Q: The target is DUF2917 domain-containing protein from *Aquirhabdus*, possibly a single domain of it.
Target sequence: MMQHALSQQPIRIENGQYQSIQCVDGTVWLTCANDDHDYFLTAGESFNLSRCEGVVLSGIEKNTVANLQDLAVIPEYAIV
Starting binder sequence: MRSIKELVRELYDAIDDEGAQEEARRALEGRGPAAWTFAKRDIKSVRKLPGLSKEQIVDRVANHLEVHLELKAEMS
Structures and binding effects alike are computed here, and no experiment has tested them. The starting design is the first parent. Take alanine in place of Arg41, in the binder's third helix. Is it predicted to favour or disfavour binding to the target?

A: In the parent, Arg41 lies against the target's Asp36, His37 and Asp38, with a salt bridge to Asp38 and a hydrogen bond to the backbone of Asp36. The prediction is that the replacement does neither, so the parent stands. Ala41 only grazes Asp36 and Asp38, and the salt bridge is gone. An exposed charge pair often adds little net binding, which may be why so visible a loss costs so little.

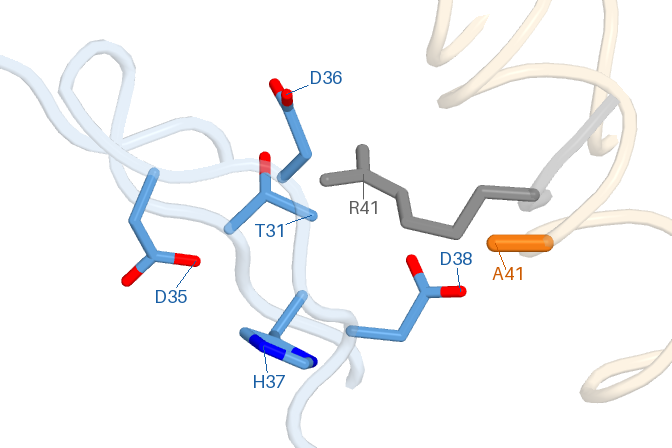
Alanine in place of Arg41, with the old side chain in gray, the new one in orange and the target's Thr31, Asp35, Asp36, His37 and Asp38 in blue. Here and below, any dashes link polar atoms that lie close in one sampled model; a bond that most other predictions lack is treated as absent in the text.

Q: Next, arginine in place of Met75, near the end of the fourth helix. What does it do to predicted affinity?

A: Met75 rests against the target's Ala33 and Glu53. The replacement is expected to leave affinity unchanged, and the parent is kept. Arg75 holds no steady contact with the target, not even with the acidic Glu53. The methionine's contact was probably worth little.

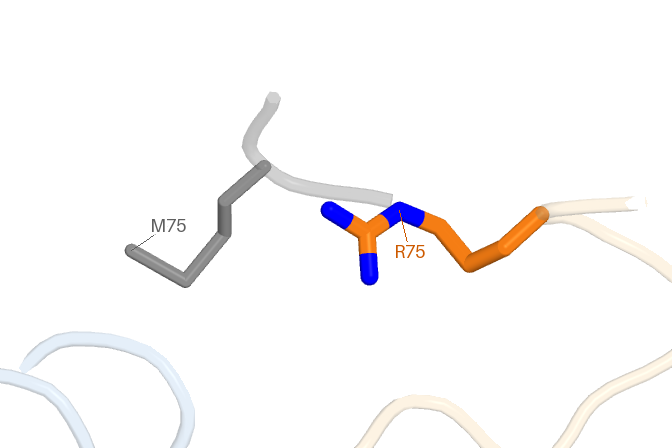
Arginine in place of Met75, with the old binder laid onto the new pose and no target residue close enough to be drawn.

Q: Leu49 sits in the loop between the third and fourth helices. With arginine in place of Leu49, is the target predicted to be bound less tightly?

A: Leu49 touches two nonpolar target residues, Phe40 and Ile60. The modelled answer is no: it is bound equally tightly, and the parent does not change. Arg49 keeps Phe40 but gives up Ile60. The long arginine chain can still lie along an aromatic ring, which may make up for the lost contact.

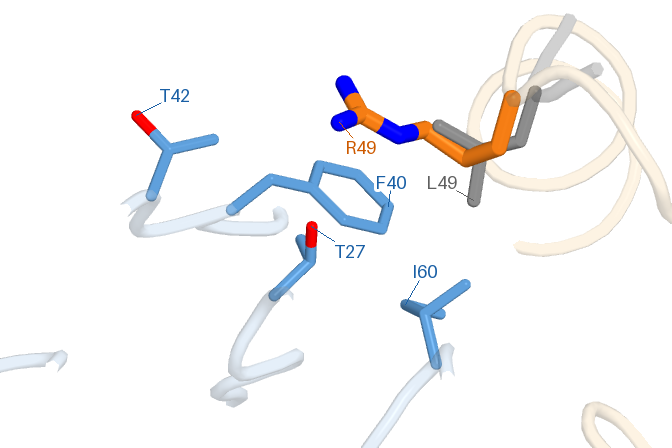
Arginine in place of Leu49, with the target's Thr27, Phe40, Thr42 and Ile60.

Q: What about arginine in place of Lys72, in the fourth helix? Does it tend to improve or spoil predicted binding?

A: Lys72 makes a hydrogen bond to the backbone of the target's Ala33. The variant seems to do neither by prediction, so the parent remains. Arg72 makes the same hydrogen bond and carries the same positive charge. Like has replaced like, a likely reason for the even result.

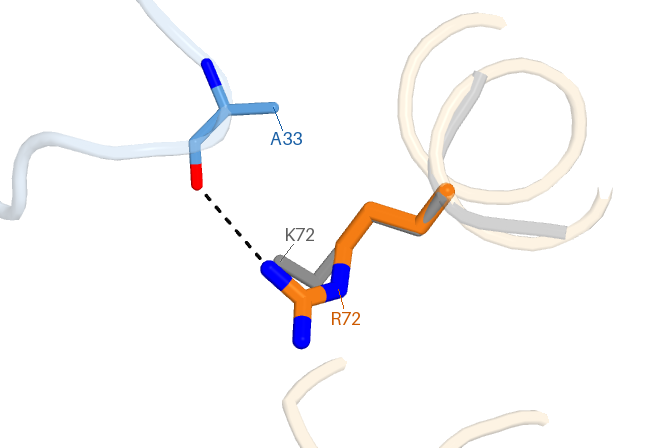
Arginine in place of Lys72, with the target's Ala33.

Q: Now glutamine in place of Asp42, in the third helix. Is that variant predicted to be a tighter or a looser binder than the parent?

A: Asp42 lies against the target's Trp29, but its negative charge is close to another, on the target's Asp38. The variant is predicted to be neither tighter nor looser, and the parent stays. Gln42 keeps Trp29 and removes the clash of like charges. However, the binder's Ser45 loses its hydrogen bond to Asp38, and Arg41 no longer rests against that residue. Those losses may offset the relief.

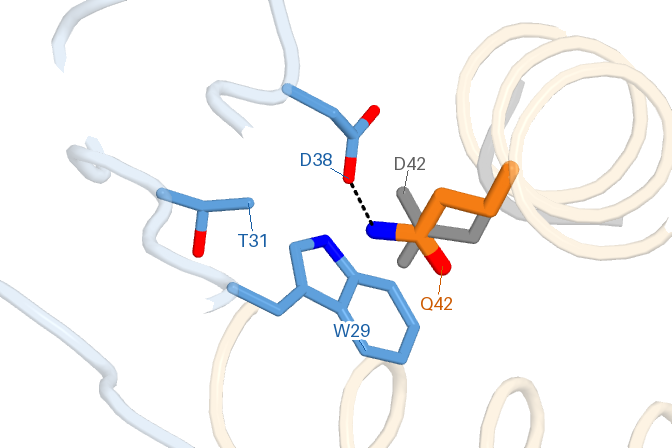
Glutamine in place of Asp42, with the target's Trp29, Thr31 and Asp38.

Q: Consider phenylalanine in place of Leu71, in the fourth helix. Can it be regarded as beneficial for predicted engagement of the target?

A: Leu71 sits against the target's Arg12 and Gly54. The replacement is modelled as inconsequential, and the parent is unchanged. Phe71 keeps both contacts and adds Val56, while Met75 loses its touch on Ala33. The extra nonpolar contact does not appear to buy any net gain.

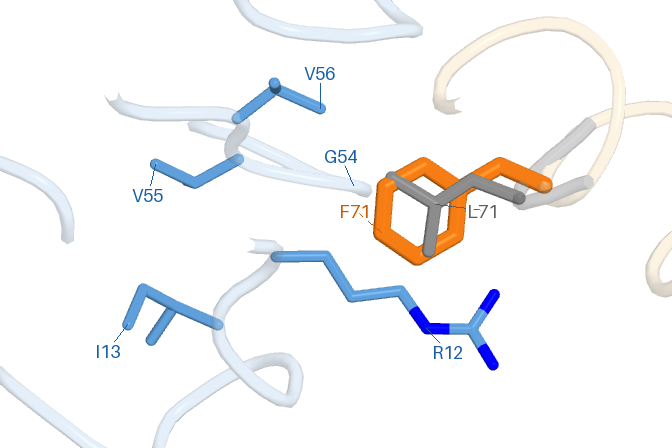
Phenylalanine in place of Leu71, with the target's Arg12, Ile13, Gly54, Val55 and Val56.

Q: Back to position 72, with tyrosine in place of Lys72. Is this predicted to favour or disfavour binding?

A: The parent still has Lys72, hydrogen-bonded to the backbone of the target's Ala33. The variant is expected to do neither, so lysine stays. Tyr72 also makes a hydrogen bond to that backbone, while Met75 loses its contacts with Ala33 and Glu53. With the main interaction preserved, an even result is plausible.

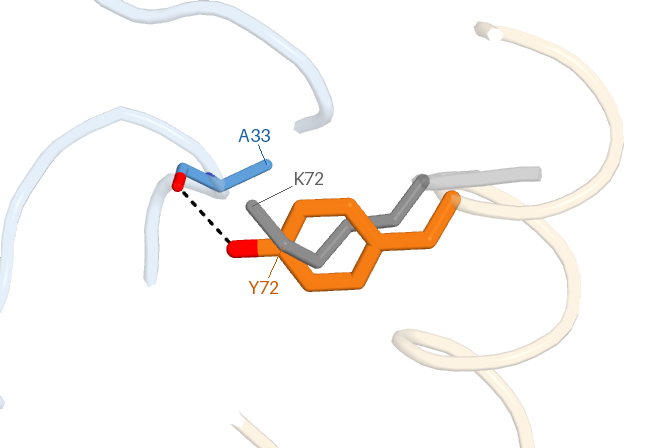
Tyrosine in place of Lys72, with the target's Ala33.

Q: And position 49 again, this time glutamine in place of Leu49. What happens to predicted affinity?

A: Leu49 is still touching the target's Phe40 and Ile60. Affinity is predicted to stay the same, and so does the parent. Gln49 reaches both residues too. It is polar yet similar in size to leucine, so keeping the contacts may balance the poorer match in polarity.

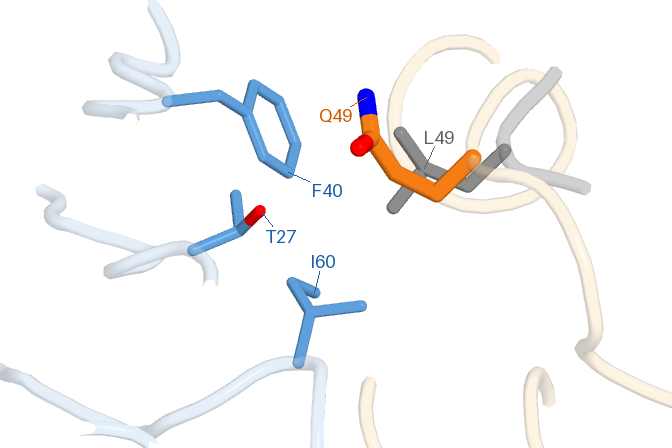
Glutamine in place of Leu49, with the target's Thr27, Phe40 and Ile60.

Q: Try leucine in place of Lys72. Is the target predicted to be bound less tightly?

A: Lys72 offers its hydrogen bond to the backbone of Ala33. The prediction is no: the target is bound more tightly. This variant becomes the parent, carrying Leu72 forward. Leu72 gives up the hydrogen bond and lies against Ala33 itself. Nonpolar against nonpolar probably suits this spot, whereas arginine and tyrosine only kept the polar link. The gain comes even though His64 and His68 lose some contacts nearby.

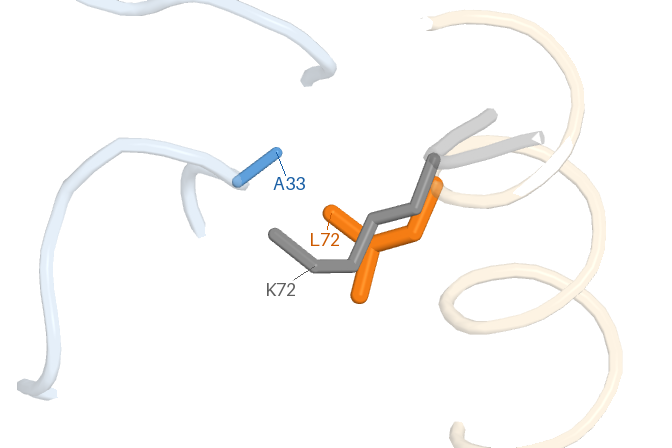
Leucine in place of Lys72, with the target's Ala33.

Q: On that parent, put aspartate in place of His68, also in the fourth helix. Does this tend to improve or spoil predicted binding?

A: In the current parent, His68 makes only slight contact with the target's Thr31, Cys32, Ala33 and Val56. The replacement tends to improve binding, by prediction, so the parent now carries Leu72 and Asp68. Yet Asp68 touches even less, just grazing Thr31 and Val56. The contacts do not explain the gain.

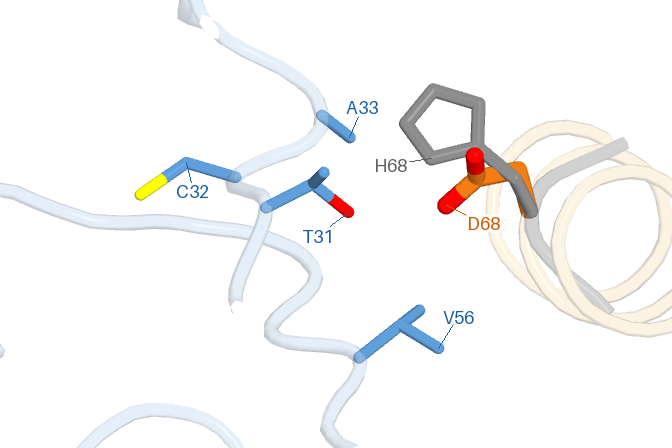
Aspartate in place of His68, with the target's Thr31, Cys32, Ala33 and Val56.

Q: Position 42 once more, with histidine in place of Asp42. Is the variant predicted to be tighter or looser than the parent?

A: Asp42 still lies against the target's Trp29, with its negative charge close to that of Asp38. The variant is predicted to be tighter, and it becomes the parent, with His42, Asp68 and Leu72. His42 keeps Trp29 and adds both contact and a hydrogen bond to Asp38. Glutamine also removed the like charge, without a predicted gain in the earlier parent, so the new bond to Asp38 may be what matters. It outweighs the loss of hydrogen bonds made by Ser45 and Arg60.

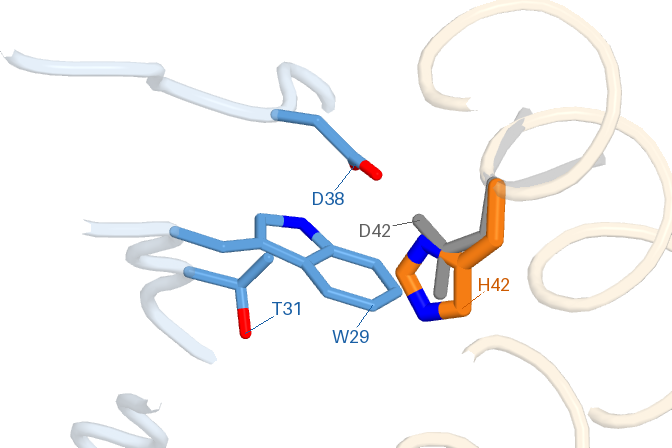
Histidine in place of Asp42, with the target's Trp29, Thr31 and Asp38.

Q: With that parent, take phenylalanine in place of Leu49. Can it be regarded as beneficial for predicted engagement?

A: Leu49 touches the target's Phe40 and Ile60. The replacement is predicted to be detrimental, so leucine stays. Phe49 keeps both contacts and even adds Thr27, so the contact list does not show the cost. The larger ring may simply fit less comfortably here.

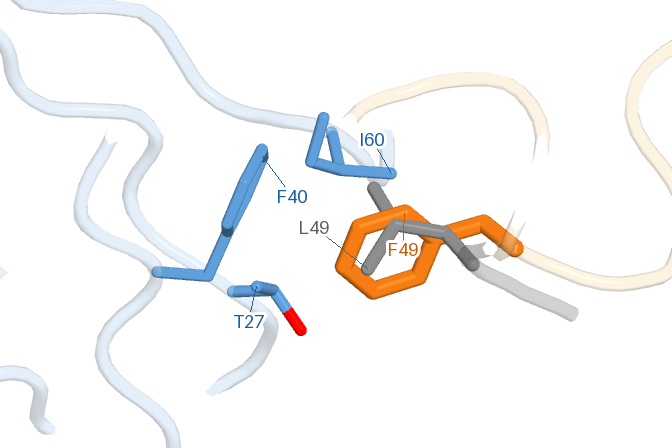
Phenylalanine in place of Leu49, with the target's Thr27, Phe40 and Ile60.

Q: Glycine in place of Ala20 is a change in the second helix. Does it favour or disfavour predicted binding?

A: Ala20 has no steady contact with the target. The variant is modelled as doing neither, and the parent is retained. Gly20 makes no contact either, though Arg60 gains a hydrogen bond to the backbone of the target's Gly59. A small change away from the interface probably has little to act on.

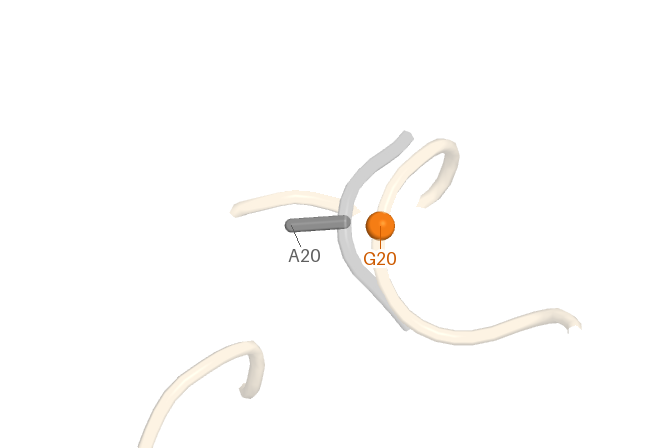
Glycine in place of Ala20, with no target residue close enough to be drawn.

Q: What does aspartate in place of Glu74, in the fourth helix, do to predicted affinity?

A: Glu74 forms a salt bridge with the target's Arg12. Affinity is expected to be unchanged, and the parent keeps glutamate. Asp74 is shorter but has the same charge, and it still pairs with Arg12. That preserved pairing probably accounts for the result.

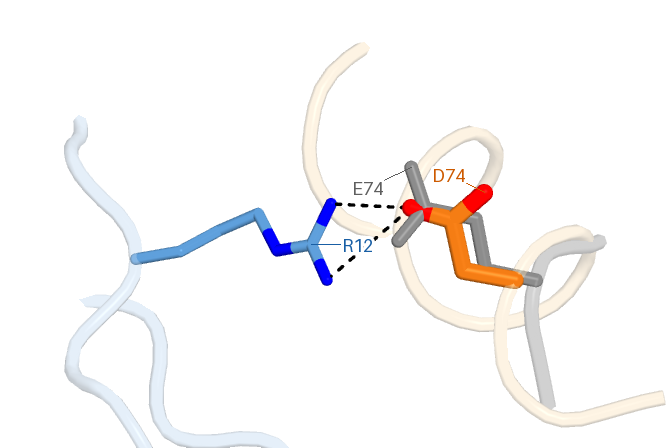
Aspartate in place of Glu74, with the target's Arg12.

Q: With threonine in place of Val67, in the fourth helix, is the target predicted to be bound less tightly?

A: Val67 lies against the target's Arg12 and Val56. The computed answer is no, it is bound equally tightly, and the parent holds. Thr67 keeps both contacts and adds Pro10. The two side chains are close in size, so the site probably tolerates the added polarity.

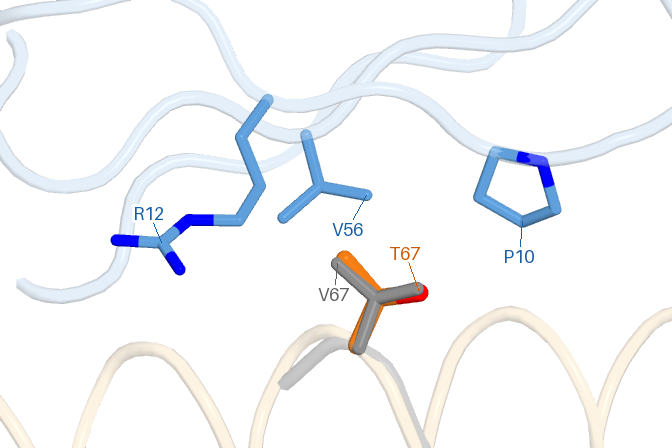
Threonine in place of Val67, with the target's Pro10, Arg12 and Val56.

Q: Now leucine in place of Ser45, in the third helix. Does it tend to improve or spoil predicted binding?

A: Ser45 sits against the target's Asp38 and Phe40. The replacement is predicted to spoil binding by a large margin, so serine stays. The model no longer places the binder reliably on the target, so there are no new contacts to read. Leucine is bulkier and nonpolar, and either trait could be a poor match beside charged Asp38.

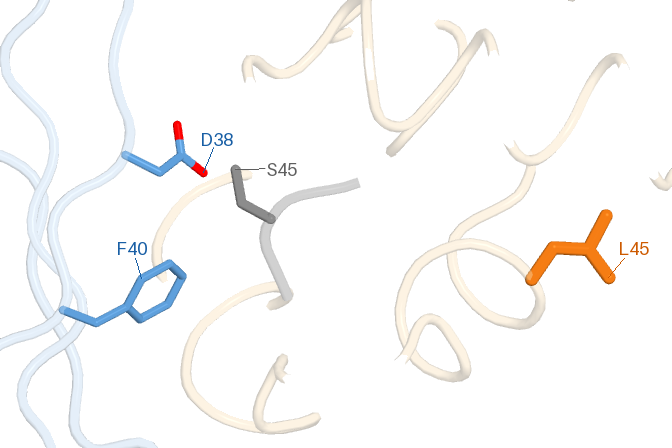
Leucine in place of Ser45, laid onto the earlier design's pose, with the target's Asp38 and Phe40.

Q: Take isoleucine in place of Val46, the neighbouring residue. Is it predicted to be a tighter or a looser binder than the parent?

A: Val46 rests against the target's Trp29 and Phe40. The variant is predicted to be far looser, and valine is kept. Again the model gives no dependable placement, hence no contacts to compare. Isoleucine is just as nonpolar and only slightly larger, so tight packing is a possible reason, but an unproven one.

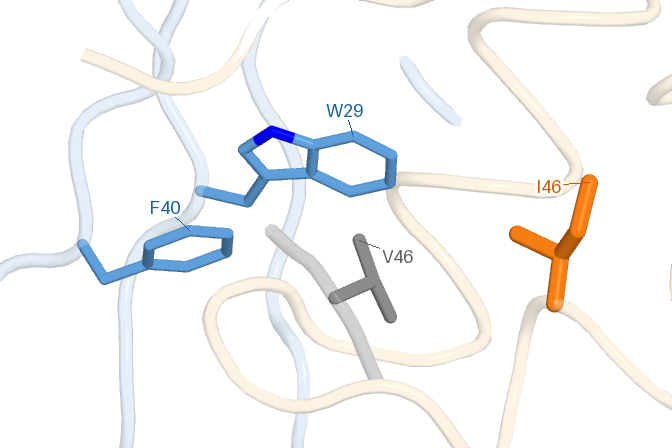
Isoleucine in place of Val46, laid onto the earlier design's pose, with the target's Trp29 and Phe40.

Q: Which design does that leave as the overall best?

A: The parent with histidine at 42, aspartate at 68 and leucine at 72. It is predicted to bind far better than the starting design, and its modelled interface is confident.
Final binder sequence: MRSIKELVRELYDAIDDEGAQEEARRALEGRGPAAWTFAKRHIKSVRKLPGLSKEQIVDRVANHLEVDLELLAEMS

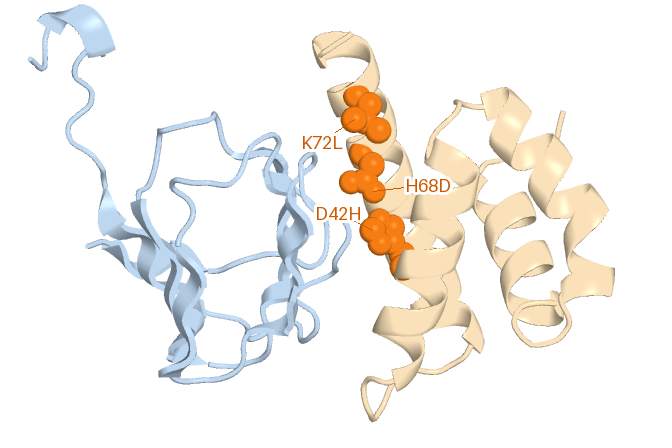
The whole final complex, with the target in pale blue, the binder in pale orange and the side chains that differ from the start as orange spheres.

Q: What, then, does this target want from a binder?

A: The predictions favor a third helix that fits closely against Trp29, Asp38 and Phe40. Position 42 does best with histidine, which meets both Trp29 and Asp38; aspartate puts like charges together, and glutamine brings no gain. Small serine at 45 and valine at 46 should be kept, since the larger side chains tried there cost the model its pose.

In the loop, position 49 suits leucine beside Phe40 and Ile60. Glutamine and arginine were tolerated in the starting design, but phenylalanine is best avoided.

Along the fourth helix, a nonpolar leucine at 72 suits Ala33 better than the polar links made by lysine, arginine or tyrosine. Aspartate at 68 is favored for reasons the contacts leave open. Position 74 wants a negative charge facing Arg12, and either acid serves. Valine or threonine works at 67, and leucine or phenylalanine at 71.

Arg60, Asn63 and His64 also line the modelled interface, but no replacement tests them. Contacts alone are a poor guide: losing those of Arg41 or Met75 changes little, while adding one at 49 comes with weaker predicted binding.